# A helical minibinder against ferrous iron transport protein A

## The starting design

The target is ferrous iron transport protein A from Celerinatantimonas diazotrophica.

Target sequence: MYLYFIEMNIQPLNQVSVGEPVRVVRITSLDTQLSNRLKQMNIRLGSSLKIMQLNDLEPLLVAIGDARVAINYELAGSIMVLRSTR

Starting binder sequence: NELLEEYRKLRREFKRLLPLLMNGIKNIKDPEGKSPRQALKLLEQAYEKVKKEVEGDEELRVMLKVIFENIKDKLEEMIEEEEEEEEEEEQ

The predicted pose of the binder on its target:
Amino acid sequence: MYLYFIEMNIQPLNQVSVGEPVRVVRITSLDTQLSNRLKQMNIRLGSSLKIMQLNDLEPLLVAIGDARVAINYELAGSIMVLRSTR
Amino acid sequence: NELLEEYRKLRREFKRLLPLLMNGIKNIKDPEGKSPRQALKLLEQAYEKVKKEVEGDEELRVMLKVIFENIKDKLEEMIEEEEEEEEEEEQ
Repeated sequence: MYLYFIEMNIQPLNQVSVGEPVRVVRITSLDTQLSNRLKQMNIRLGSSLKIMQLNDLEPLLVAIGDARVAINYELAGSIMVLRSTR
Repeated sequence: NELLEEYRKLRREFKRLLPLLMNGIKNIKDPEGKSPRQALKLLEQAYEKVKKEVEGDEELRVMLKVIFENIKDKLEEMIEEEEEEEEEEEQ
């Protein structure tokens, strides 16, 4: 039985709510160009991210440390993150 | 549907790794169980053992590290809260 105050969920980055801190645990199924873009944005295994803004026009505004980067909605679906609910 | 299969694999890996760390601290919510400080020591011991099981897989190594750090951070918060309460009661 797990401690209820320590709950963690894995989901794609584009399914995360605004304001929730997450950590990258897998980046899946990207061609070389997209993989290089993510590395240039400092998005790699273990990165700490937070969604700052979700737009109907697609790009997610994501905070990485002091920086903010725009990530295409479909590209964010290839970034699997671990979310802590407490 | 390659993306869906990768999500399912990741969830299975998470469900396998989390208990390996949590078994050492399973009684933390029980007043007769381990204190948060004892739980942290057991968590660190479990992490050192499990690290070797995933040493050759960078993705699993990172997932285990993230899980460990999340649990450790919450235990450290509990330790700080208990130490503040103990100081108030002793005065």

All structures and outcomes here are computed, not measured, with each effect judged by comparing predicted interfaces.

The 91-residue binder lays helices 1 and 3 across the target's strands and N-terminal loop. On helix 1, Y7, L10 and F14 cover a nonpolar patch formed by target M8, I10, V25, M80 and L82. On helix 3, V62 rests against target L45, while I71, K74 and M78 reach the target's loop around F5. Binder E13 and E59 form salt bridges with target R26, and binder E69 forms another with target R23.

Each candidate makes one replacement in the incumbent, the best design so far, and is compared with it.

## The start of helix 1

Y7L is predicted to bind more tightly. The tyrosine lies against target M80, whereas the leucine settles on target I10 and P12. The pose shifts: binder R11 gains a hydrogen bond to the backbone of target I10, binder L3 reaches target T28, and binder L18 meets target F5, while contacts with target V25 are lost. The smaller aliphatic side chain probably lets the helix seat differently, so the benefit may extend beyond the leucine itself. Y7L is carried forward.

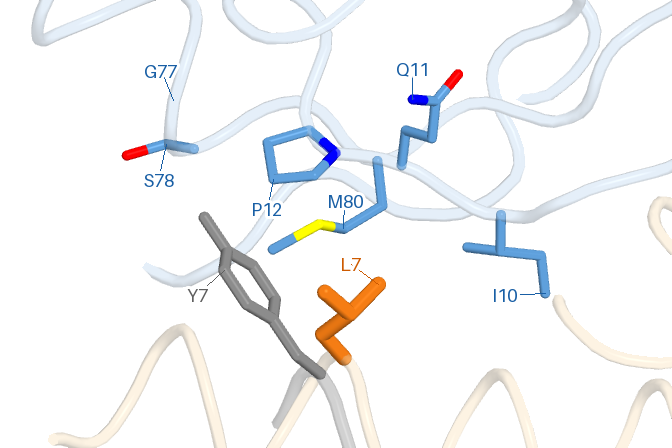
Y7L near target I10, P12 and M80, with the old side chain in gray, the new one in orange and target residues in blue. Here and below, any dashes link polar atoms that lie close in one sampled model; only those that persist from model to model count as bonds in the text.

L3D is predicted to be harmless, and the incumbent stays. Binder L3 rests on target T28 and M80, while the aspartate only grazes these residues and target G77 and S78. At the end of the helix, a charged group can probably remain in water, and the leucine's contacts seem to add little.

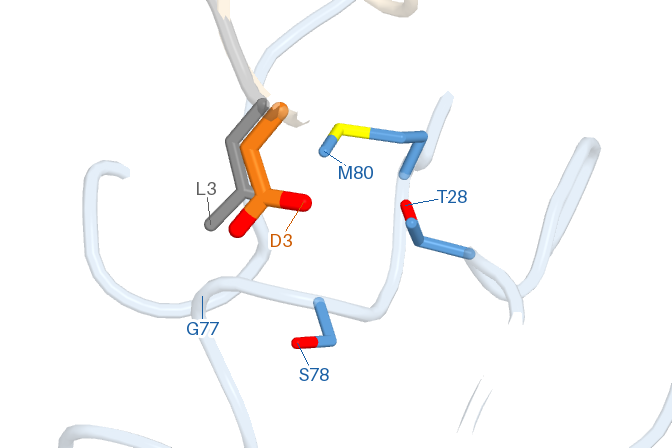
L3D beside target T28, G77, S78 and M80.

## Helix 3 at target L45 and R26

V62Y brings a large predicted loss. The valine touches target L45, and the tyrosine keeps that contact while extending to target G46. Elsewhere, binder L18 leaves target F5 and binder N70 leaves target S84. A bulky ring where the helix lies close to the target may disturb the fit farther along.

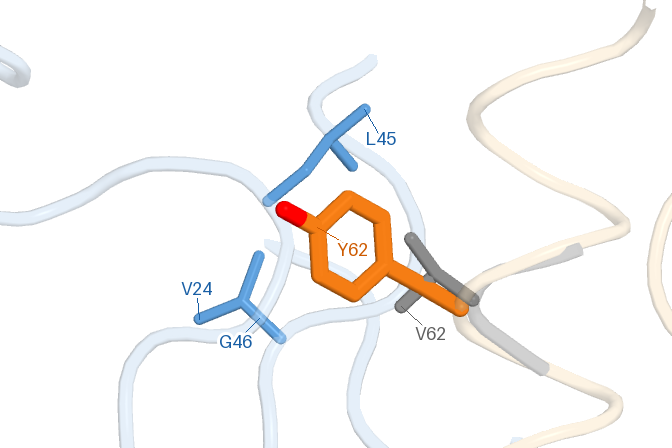
V62Y beside target V24, L45 and G46.

E59L is predicted to bind much more weakly. The glutamate lies against target R26 and L45 and forms a salt bridge with the arginine. With leucine, the binder cannot be placed reliably, so there are no new contacts to interpret. Leucine could offer nonpolar contact but cannot pair with a positive charge, which suggests that the salt bridge matters.

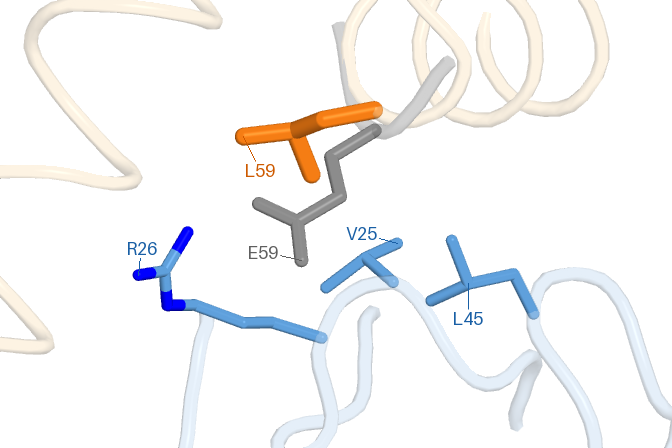
E59L beside target V25, R26 and L45.

## Helix 1 along target F5 to P12

R11Y is predicted to be very harmful. The arginine donates a hydrogen bond to the backbone of target I10, whereas the tyrosine finds no stable contact. Binder L7, F14 and L18 also lose touch with target P12, L82 and F5, respectively. The arginine's long, flexible side chain may tether this face of the helix in a way that a rigid ring cannot.

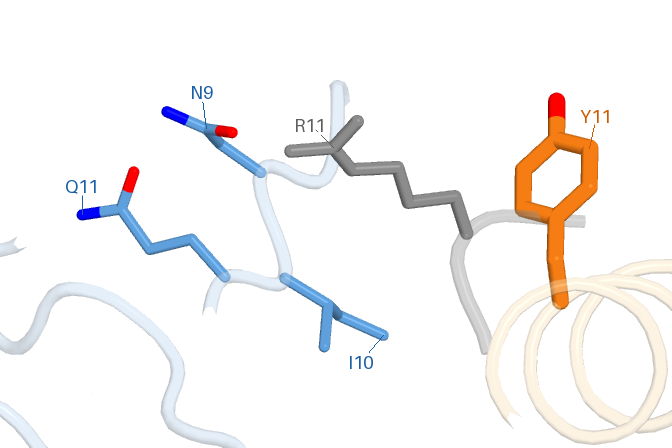
R11Y beside target N9, I10 and Q11.

With F14S, the binder is predicted to bind more weakly. The phenylalanine covers target M8, I10 and L82, but the serine only brushes M8 and I10. Binder I67 gains contact with target M8, while binder L18 and M22 lose contacts with the target's N-terminal loop. A small polar side chain probably leaves the nonpolar patch underfilled.

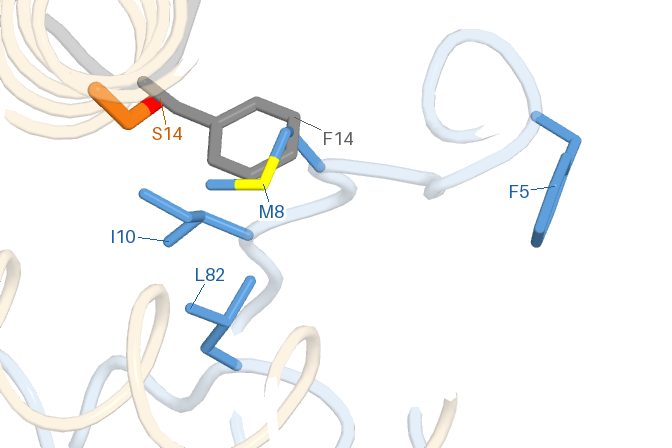
F14S among target F5, M8, I10 and L82.

F14M is predicted to bind about as well as the incumbent, which stays. Methionine retains the contacts with target M8 and I10, though not L82. Binder I67 and I71 also meet target M8, perhaps offsetting lost contacts with target Y2, F5 and P12. Taken with the serine result, this suggests that position 14 needs nonpolar bulk but not necessarily an aromatic ring.

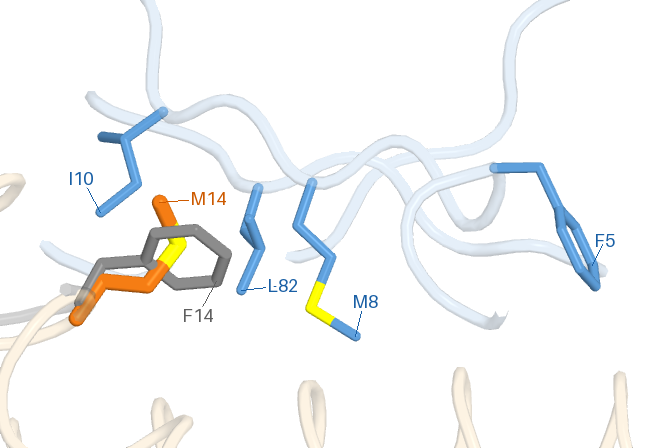
F14M among target F5, M8, I10 and L82.

For L18I, the prediction is a large loss. The leucine touches target F5 and I6, while the isoleucine holds no lasting contact with the target. The two side chains are the same size, so shape is the likely issue: isoleucine branches next to the backbone, which restricts how it can sit on a helix.

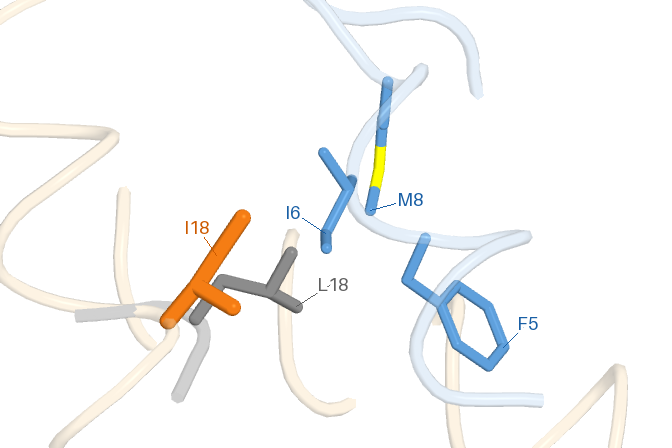
L18I beside target F5, I6 and M8.

L7K is predicted to be harmful. Where the leucine sits on target I10 and P12, the lysine makes only glancing contact with target I10 and M80. Binder M63 also loses target I10, and binder N70 loses target S84. This nonpolar site appears to suit a compact aliphatic side chain better than either a charged chain or the original tyrosine.

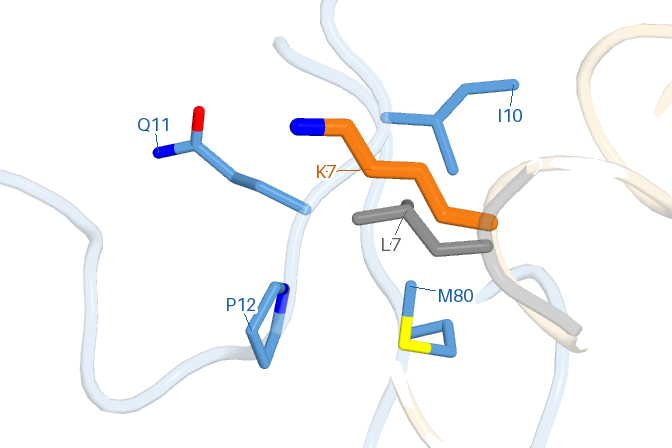
L7K beside target I10, Q11, P12 and M80.

## Around target F5 and L45

K74D gives no predicted gain or loss and is not adopted. The lysine on helix 3 lies against target F5, whereas the aspartate just skims target Y4 and T85. Binder M78 picks up target L3, and binder M22 releases target Y2. Tolerance of a charge reversal suggests that this position is peripheral and largely exposed.

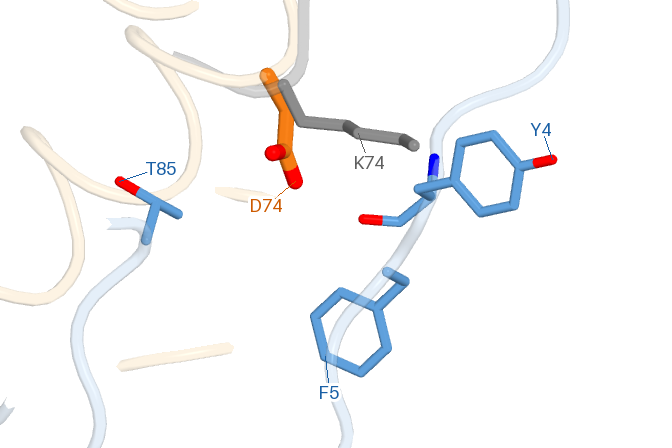
K74D near target Y4, F5 and T85.

L18M is predicted to be harmless, leaving the incumbent in place. Methionine keeps the leucine's contact with target F5 and trades target I6 for M8. Like leucine, and unlike isoleucine, it is unbranched next to the backbone, which supports the idea that shape matters here.

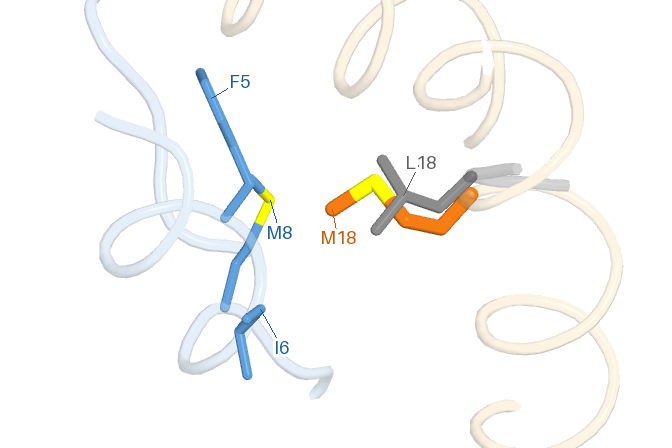
L18M beside target F5, I6 and M8.

V62I is predicted to bind far more weakly. Isoleucine touches target L45 just as valine does. Binder L18 loses target F5, but binder K65 also moves away from the like charge of target R23, so the contacts do not explain the size of the loss. Since tyrosine fares badly too, there may be no room for anything larger than valine.

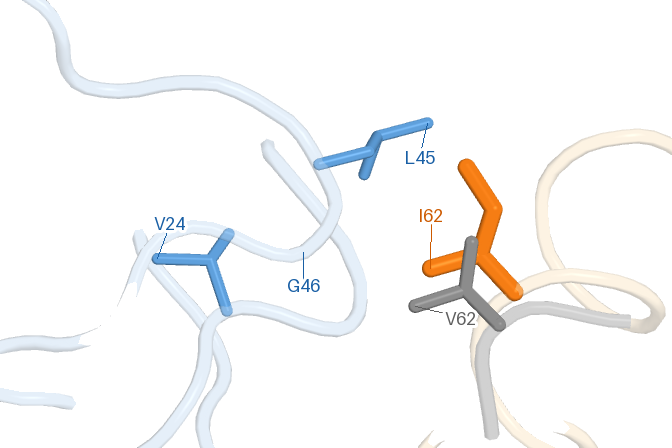
V62I beside target V24, L45 and G46.

## Beside the target's backbone

R11A carries a large predicted loss. Alanine cannot make the arginine's hydrogen bond to the backbone of target I10 and has no consistent target contact. Binder L3 moves from target T28 to P12, binder F14 and L18 lose target L82 and F5, and binder K9 comes close to the like-charged target R26. Small and large substitutes both lose the hydrogen bond, so that bond probably helps hold helix 1 in register.

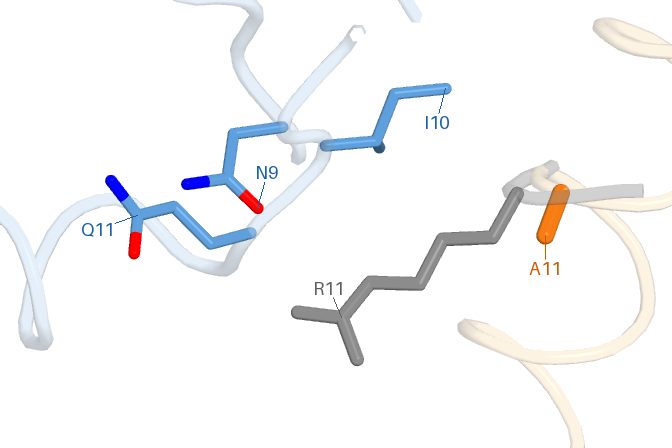
R11A beside target N9, I10 and Q11.

The prediction for I67Y is much weaker binding. The isoleucine on helix 3 hardly reaches target M8 and L82, whereas the tyrosine contacts target I6, E7 and L82 and hydrogen-bonds to the backbone of E7. However, binder F14 loses target I10 and L82, and binder L7 loses target P12. The ring seems to win its contacts by displacing helix 1 from more valuable ones.

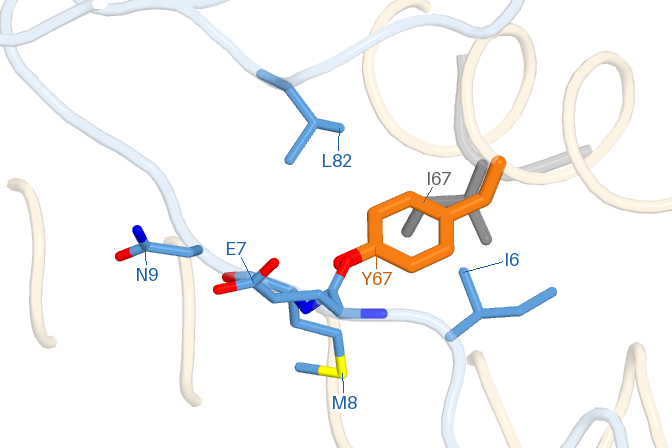
I67Y among target I6, E7, M8, N9 and L82.

## Target T28 and the binder's loop

E6D yields a predicted gain. In the incumbent, the glutamate on helix 1 forms a salt bridge with target R26 and leans on target T28. Aspartate keeps the salt bridge and hydrogen-bonds to T28, probably because its shorter chain places the carboxylate within reach of both. Binder K65 moves away from target R23, and binder D73 loses target R86. Binder L18 also loses target F5, so that contact is apparently dispensable and is unlikely to explain the earlier losses by itself. E6D is carried forward.

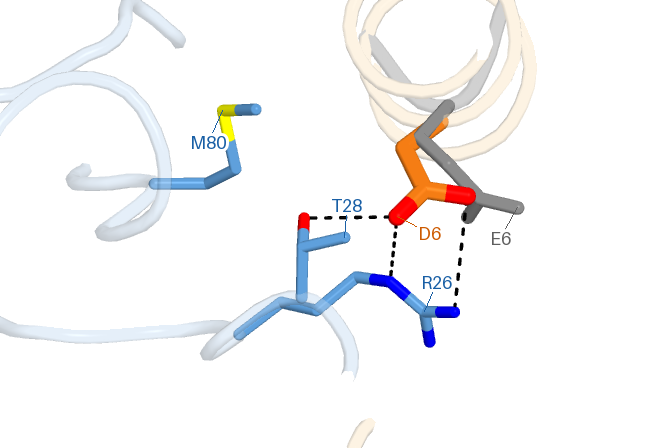
E6D beside target R26, T28 and M80.

E32N, made on this new incumbent, leaves predicted binding about the same and is not kept. Neither side chain at this loop position makes sustained contact with the target, so removing the charge plausibly matters little. Binder D6 gains packing against target T28 and binder K74 loses target F5, with no evident net effect.

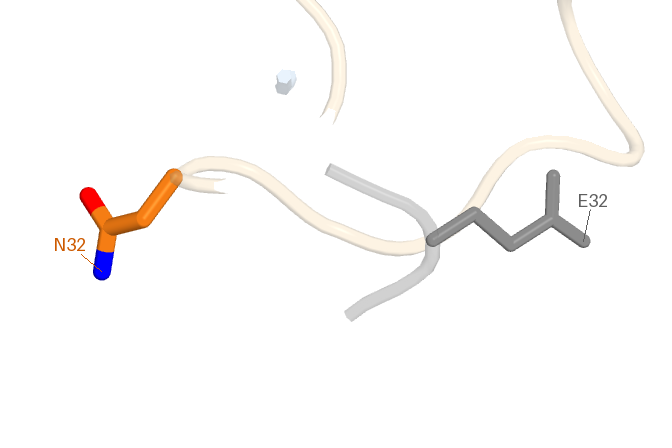
E32N, with the old binder laid onto the new pose and no target residue near enough to draw.

## The resulting design

The best design is E6D+Y7L. It is predicted to bind much more tightly than the starting design, and its interface is modelled with confidence.

Final binder sequence: NELLEDLRKLRREFKRLLPLLMNGIKNIKDPEGKSPRQALKLLEQAYEKVKKEVEGDEELRVMLKVIFENIKDKLEEMIEEEEEEEEEEEQ

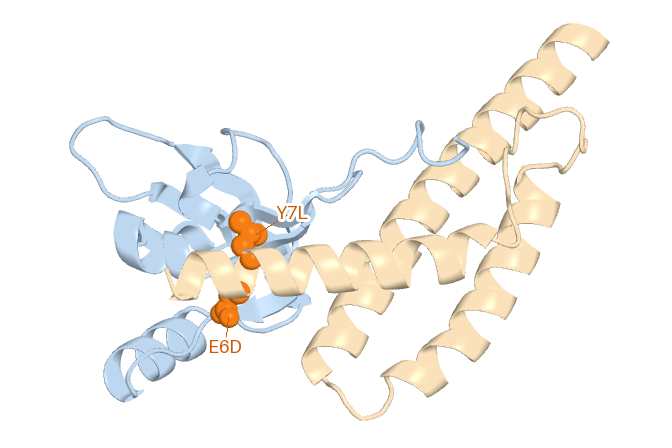
The whole final complex, with the target in pale blue, the binder in pale orange and the side chains that differ from the start as orange spheres.

## What this target wants from a binder

The predictions favor nonpolar coverage of target M8, I10, P12, M80 and L82, held in place by polar contacts. On the binder, that means leucine at 7, a sizeable hydrophobic residue such as phenylalanine or methionine at 14, and arginine at 11 to bond with the backbone of target I10. Around target R26 they favor acidic partners: glutamate at binder position 59, and aspartate at 6, where it also reaches target T28. Valine is preferred at binder position 62, against target L45, and either leucine or methionine at 18.

Binder L10, M63, V66, E69 and N70 also contribute to the modelled interface, with E69 paired to target R23 and N70 bonded to the backbone of target R83 and T85, but their preferences are untested. Binder positions 3, 32 and 74 each tolerate the one replacement tried.

The predictions disfavor added bulk at binder positions 62 and 67, isoleucine at 18, lysine at 7, serine at 14, and removal of R11 or E59. On this surface, they favor side chains that fit closely and preserve the seating of both helices over those that simply reach more of the target.